# Fitting a minibinder to a ribosomal subunit interface protein

How do you grip a protein surface where acids, bases and small nonpolar patches lie side by side? Covering a nonpolar group usually pays, while covering a charge costs something unless you offer it a partner. That is the problem posed by our target, a ribosomal subunit interface protein from the Parcubacteria group, at a site built mostly from helices.

Here is the target sequence, possibly one domain of the protein: MRITIRQRNFTITPAFRAYMEQKIVRPAERLLASSRDEDLPLFDIEVERTTRHHRKGQVYRVEVNMTIGKKLIRAEATDEDPRSACDLLEEELKREIRSFKTKSRTLVKRGGRKAKSMTRDGGL

And here is our starting minibinder, 85 residues long: MSPLEKFLKKKAVKFLEKMLKRMSIEEAENFLKSLKKFSNKDVLEMLSEVSGIPAKKIKLSDEQLKEQRKFSVKTFRKLLKKRAQ

In silico complex, binder last:
């Protein structure tokens, strides 16, 4: 399993990194553990702080691009608290994985509509 | 133990309590494993975050940083045991 983390306008502390791995990587691994696919997931995670200087101050965006085999699942979330953004991202990623698994059982249209990106049609 | 060390330990306890509330027991067990592996630099960055004091202004020796890590590990383990009951 490989995890790549990038940051924009935000310094990821060791405590935040450990939190993010527990919220994003581990739940995804657990949902995928029932698969007989022996490919390990690859995680590409980006954390960005918006530098907007409006009355709201800071907004954090956390994005994950998860690759397993040739399949790509993408999710993102935003919040004013970076750990809350991770919590929201966890739920969004779980939904995308479950949706992808359901669509994979009915991937009859794969021949005509190729998987190009994330959740729209990861194998769909 | 210096007044700074005592202050930082207090801040770390509060931070770790908040972190634990956001985690399942399994997540917290894994976070504890990560915490045990923190280098002195990692500890310094965590203490800076919990205190609001810039890392370069936190004047702790390597041994004091190791003690802060040991304290944080012990604290989180204790909190996790209480929650698992």
């Amino acid at each position: 399993m490989r995890i790549t983390i990038r940051q924009r306008n935000f310094t990821i502390t060791p405590a935040f990194r450990a939190y993010m791995e527990q919220k994003i990587v581990r739940p995804a691994e657990r949902l995928l553990a029932s698969s007989r696919d022996e490919d390990l997931p690859l995680f590409d995670i980006e954390v960005e702080r918006t530098t907007r200087h409006h009355r709201k101050g800071q907004v954090y965006r956390v994005e994950v691009n998860m690759t397993i085999g040739k399949k790509l699942i993408r999710a993102e979330a935003t919040d004013e608290d970076p750990r809350s953004a991770c919590d929201l991202l966890e739920e969004e990623l779980k939904r995308e994985i479950r949706s992808f698994k359901t669509k994979s059982r009915t991937l009859v249209k794969r021949g005509g509509r190729k998987a190009k990106s994330m959740t729209r049609d990861g194998g769909l | 133990m210096s007044p700074l060390e005592k202050f930082l330990k207090k801040k770390a306890v509060k931070f770790l309590e908040k972190m634990l509330k956001r985690m399942s027991i399994e997540e917290a067990e894994n976070f504890l494993k990560s915490l045990k592996k923190f280098s002195n630099k990692d500890v310094l960055e965590m203490l800076s975050e919990v205190s609001g004091i810039p890392a370069k202004k936190i004047k702790l020796s390597d041994e004091q940083l190791k003690e802060q890590r040991k304290f944080s590990v012990k604290t989180f383990r204790k909190l996790l045991k209480k929650r698992a009951q």

The structures and binding effects all come from a prediction model, so take them as plausible estimates rather than measurements. Each candidate makes one change to the best design so far, which we call the current lead.

## Helix 1 and the target's charged patch

We begin in the binder's helix 1, with M to E at position 19. The modeled complex suggests that binding stays about where the current lead has it. The methionine rests against the target's Y19 and R83. The glutamate gives up Y19, stays against R83 and forms a salt bridge with it. Perhaps the new attraction roughly pays for the lost packing. We keep the methionine.

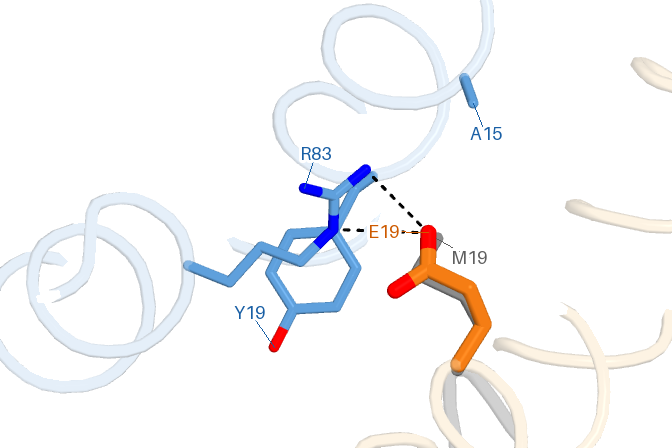
M to E at binder position 19, with the old side chain in gray, the new one in orange, and target residues A15, Y19 and R83 in blue. Each close-up shows one of several predicted models, with close polar atoms joined by dashes; some don't hold up in repeat predictions, and the text doesn't count them.

Swapped into the current lead, R to Q at position 22 is predicted to impair binding severely. Consider what this arginine does on the target: it forms salt bridges with D81 and D87, hydrogen bonds to S84, lies against Y19 and R83, and has a backbone hydrogen bond with K23. With glutamine, the binder cannot be placed reliably. A shorter, neutral side chain presumably cannot satisfy those acids, so the arginine stays.

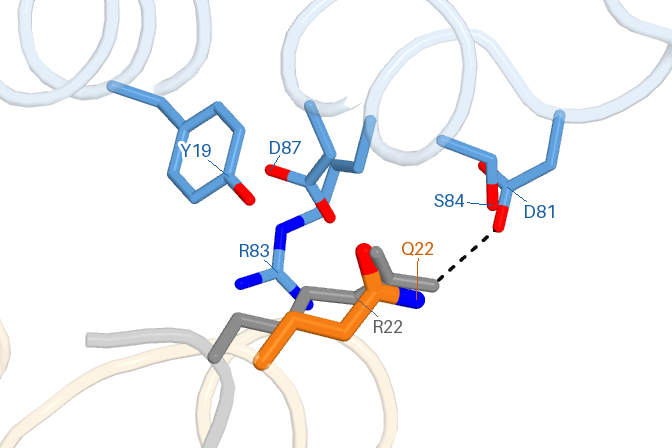
R to Q at binder position 22, with target residues Y19, D81, R83, S84 and D87.

## Helix 2 and the loop before it

Now set E to Y at position 27 against the current lead, and its predicted binding is far inferior. The glutamate lies along the target's Q22 and K23 and pairs with the charge of K23, although it also sits near the target's negative E90. The tyrosine candidate has no trustworthy docked arrangement. A bulky ring may simply fit poorly in this polar spot, and we leave it behind.

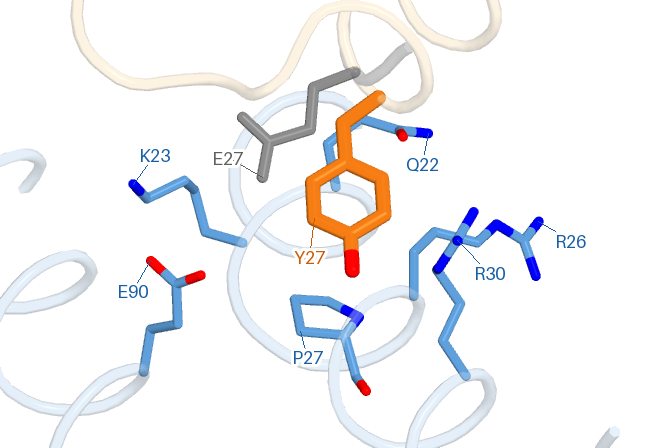
E to Y at binder position 27, with target residues including Q22, K23 and E90.

For E to P at position 26, the model suggests essentially no change in binding. The glutamate has a salt bridge with the target's R30, whereas the proline makes no lasting contact. That bridge seems to be worth little, as is common for ion pairs exposed to water, and proline is often tolerated near the start of a helix. The current lead stands.

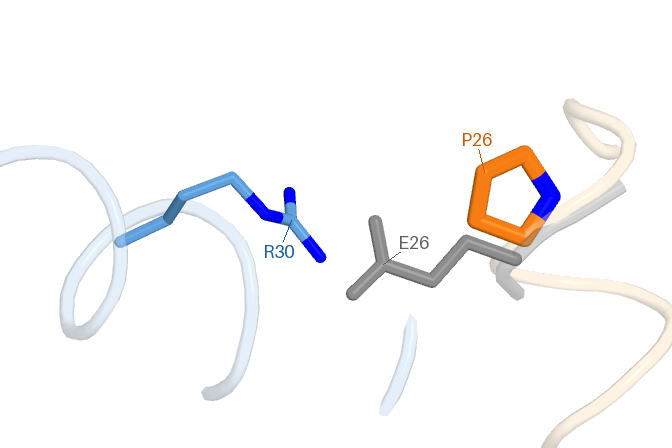
E to P at binder position 26, with target residue R30.

Put N to S at position 30 into the current lead, and binding is expected to suffer. The asparagine touches the target's Q22 and hydrogen bonds to it. With serine, the binder's placement becomes uncertain, so we have no new contacts from which to read a cause. We do not take the change forward.

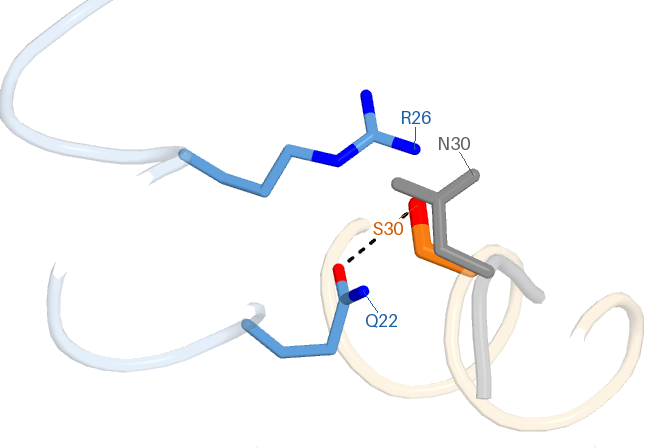
N to S at binder position 30, with target residues Q22 and R26.

Next comes M to F at position 23, in the loop between helices 1 and 2. Compared with the current lead, its computed binding is far superior. The methionine contacts only the target's Y19, while the phenylalanine reaches Q22 and K23 as well. A broad, rigid ring can cover both a tyrosine and the carbon stretches of polar side chains, which probably explains the gain. This candidate becomes the current lead.

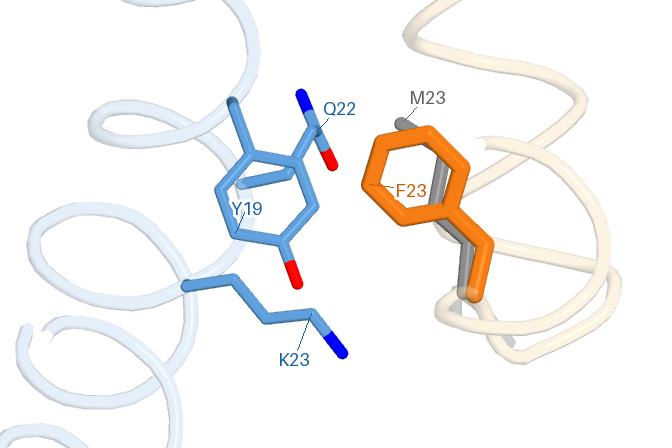
M to F at binder position 23, with target residues Y19, Q22 and K23.

The modeling suggests that F to V at position 31 greatly loosens binding. This phenylalanine in helix 2 covers the target's A15 and A18, and the valine candidate finds no convincing way to sit on the target. Alanines barely project from a helix, so the binder likely has to supply the reach. Valine is short, and less comfortable in a helix too. We keep the phenylalanine.

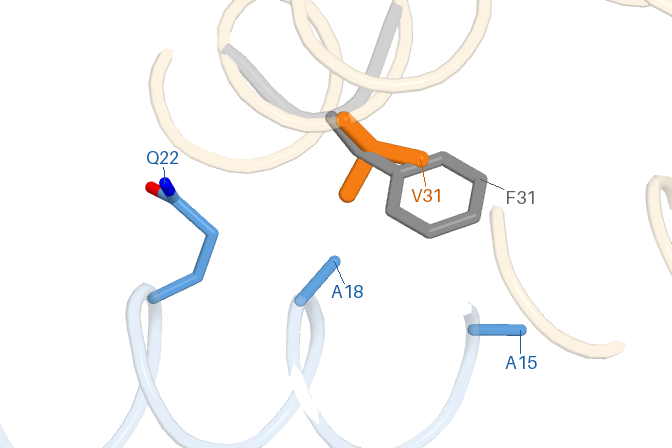
F to V at binder position 31, with the variant laid onto the earlier design's pose beside target residues A15, A18 and Q22.

Introduced into the current lead, E to Q at position 27 boosts predicted binding. The glutamine still lies along the target's Q22 and K23. It loses the salt bridge to K23, but gains hydrogen bonds to the backbone of Q22 and to E90. Notice that an amide has nearly the shape of the acid and can also donate hydrogen bonds. It appears to turn a repulsive neighbor into a partner without the bulk of tyrosine. The current lead now carries F23 and Q27.

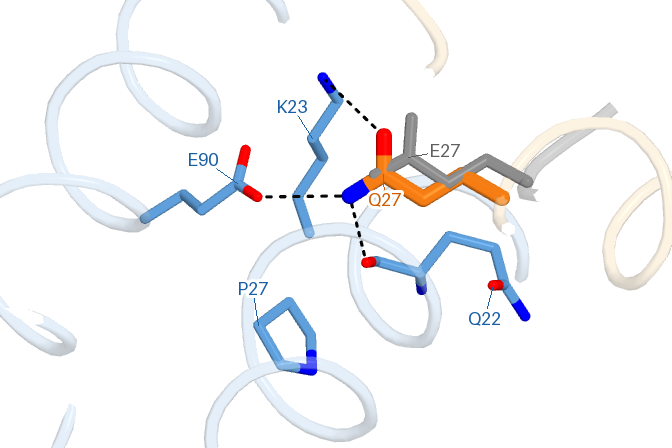
E to Q at binder position 27, with target residues Q22, K23, P27 and E90.

## From helix 3 back to the first loop

Over in helix 3, we compare E to K at position 45 with the current lead, and predicted binding is practically indistinguishable. Either side chain leans on the target's P14. Proline is uncharged, so the contact plausibly uses the carbon chain that both residues offer, whatever the charge at its tip. The glutamate remains.

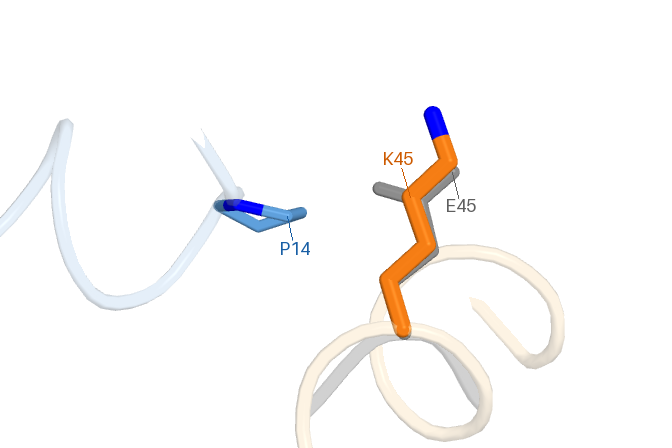
E to K at binder position 45, with target residue P14.

With R to E at position 22, the model points to much looser binding. The arginine pairs with the target's D81 and D87, while the glutamate candidate yields no dependable complex. We can infer that it removes that attraction and brings a negative charge toward an acidic patch. The current lead is unchanged.

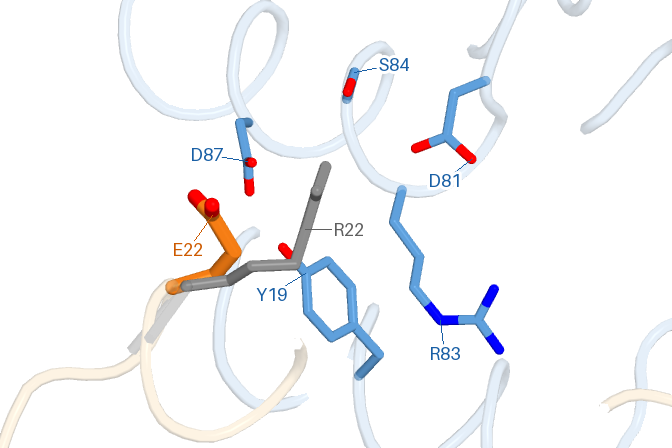
R to E at binder position 22, with target residues Y19, D81, R83, S84 and D87.

Swap in F to S at position 23, and computed binding falls sharply. The ring spans the target's Y19, Q22 and K23, and without it the binder's position is unresolved. A small, polar serine presumably leaves that surface uncovered, so we set it aside.

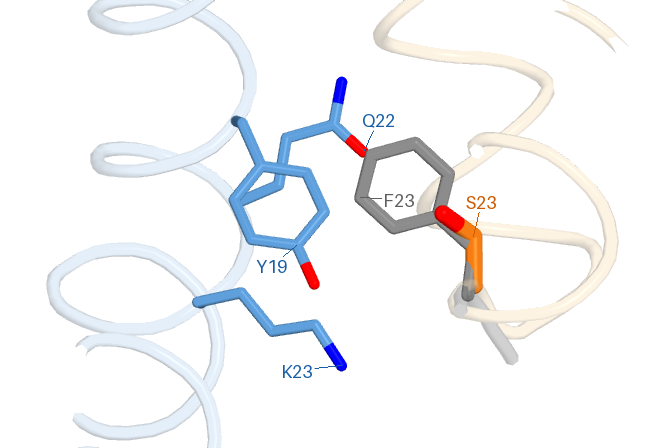
F to S at binder position 23, with target residues Y19, Q22 and K23.

What about F to L at position 23? Set against the current lead, its predicted binding is inferior. Leucine keeps the target's Y19 but misses Q22 and K23, much as methionine does. The binder's Q27 also stops resting against the target's K23. So nonpolar character alone seems insufficient: the ring's breadth likely matters, and may help seat nearby residues. Phenylalanine stays.

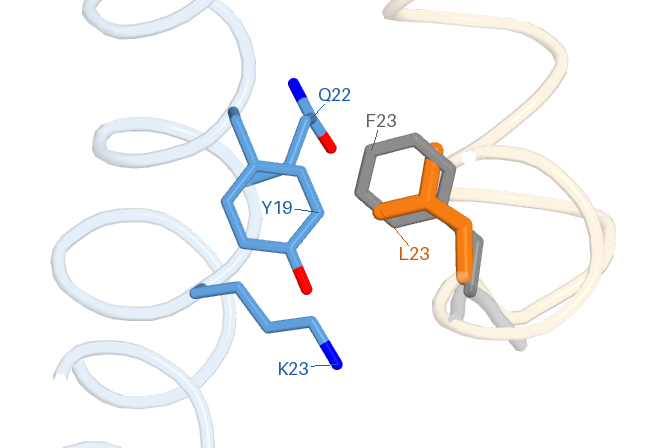
F to L at binder position 23, with target residues Y19, Q22 and K23.

## Along helices 1 and 2

The modeled complex suggests that N to D at position 30 loosens binding. The asparagine's contacts with the target's Q22 give way to a salt bridge between the aspartate and the target's R26. A new ion pair is no guarantee of a gain, and this one may not repay the cost of pulling water off the charges. We pass on this change.

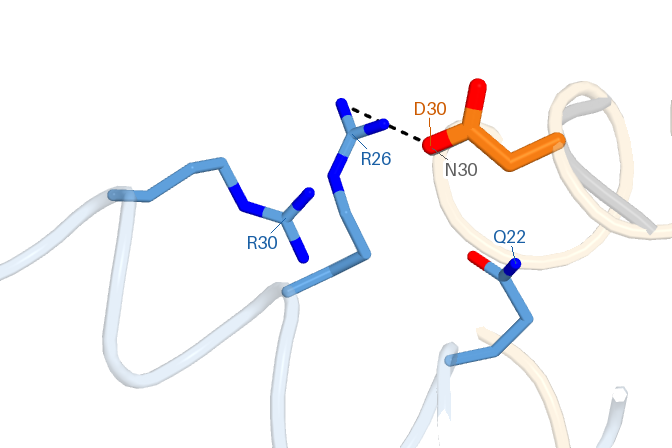
N to D at binder position 30, with target residues Q22, R26 and R30.

Placed in the current lead, R to L at position 22 is expected to impair binding heavily. Leucine could in principle imitate the arginine's packing against the target's Y19 and R83, but it offers nothing to D81, D87 or S84, and no reliable complex emerges. Amide, acid and hydrocarbon all fare poorly here, which suggests a need for length with a positive tip. We retain the arginine.

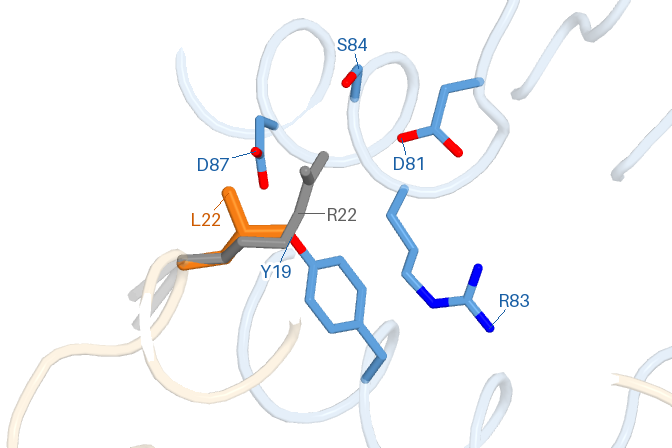
R to L at binder position 22, with target residues Y19, D81, R83, S84 and D87.

Now weigh N to G at position 30 against the current lead: its predicted binding is superior. Glycine gives up the hydrogen bond to the target's Q22 and only grazes that residue, so the contacts do not explain the gain. Nor can losing that bond be the whole story for serine and aspartate. We carry the glycine into the current lead.

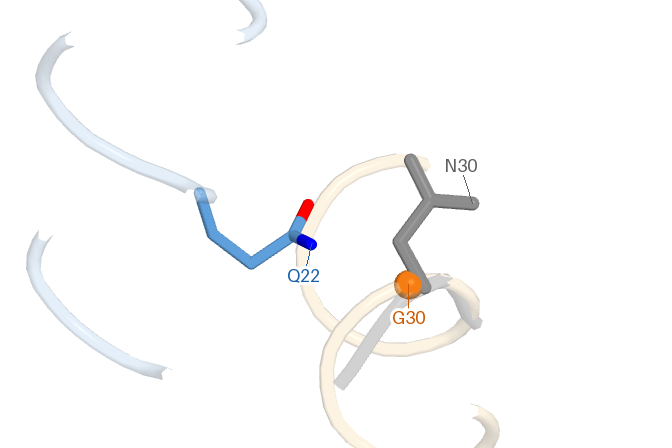
N to G at binder position 30, with target residue Q22.

For S to V at position 34, in helix 2, the model suggests that binding hardly changes. The serine just brushes the target's A18 and E21. The valine settles against A18, but the binder's F38 loses contact with the target's A15. The gain and the loss may cancel, and we keep the serine.

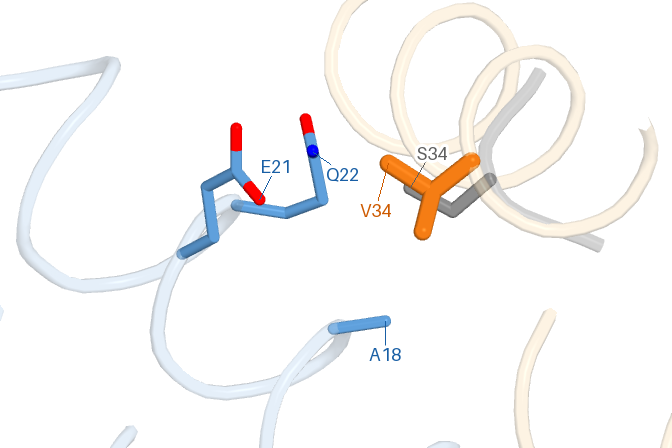
S to V at binder position 34, with target residues A18, E21 and Q22.

## The whole interface

Our best design combines M to F at position 23, E to Q at position 27 and N to G at position 30. It is predicted to bind far better than the starting design, and its interface is modeled with confidence.

Here is its sequence: MSPLEKFLKKKAVKFLEKMLKRFSIEQAEGFLKSLKKFSNKDVLEMLSEVSGIPAKKIKLSDEQLKEQRKFSVKTFRKLLKKRAQ

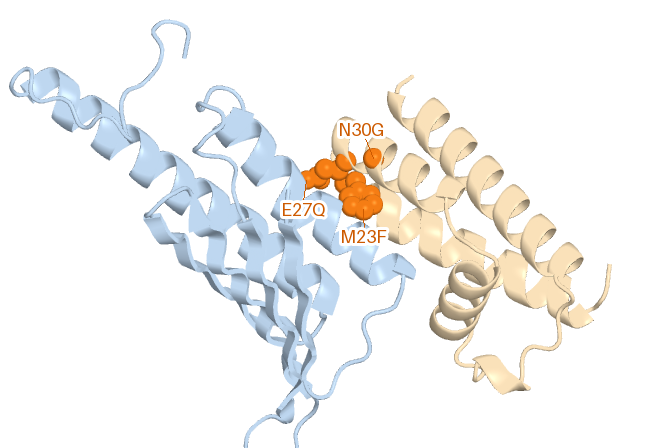
The whole final complex, with the target in pale blue, the binder in pale orange, and side chains that differ from the start as orange spheres.

So what does this target want? The predictions favor arginine at binder position 22, reaching the target's D81 and D87, and a broad aromatic ring at 23, spread over the target's Y19, Q22 and K23. They favor a neutral amide at 27, beside the target's E90, and a large nonpolar side chain at 31, over the target's A18. At position 30, glycine does best of the residues tried, for reasons that remain unclear.

Binder positions 19, 26, 34 and 45 each tolerate the one change tried. The binder's F15, F38, D42 and E49 also touch the target, but their importance is untested.

The predictions argue against replacing the arginine at 22, shrinking the rings at 23 or 31, putting tyrosine or an acid at 27, or using serine or aspartate at 30. They also favor judging each salt bridge by its surroundings: the arginine's network appears essential, while an isolated ion pair may add little or nothing.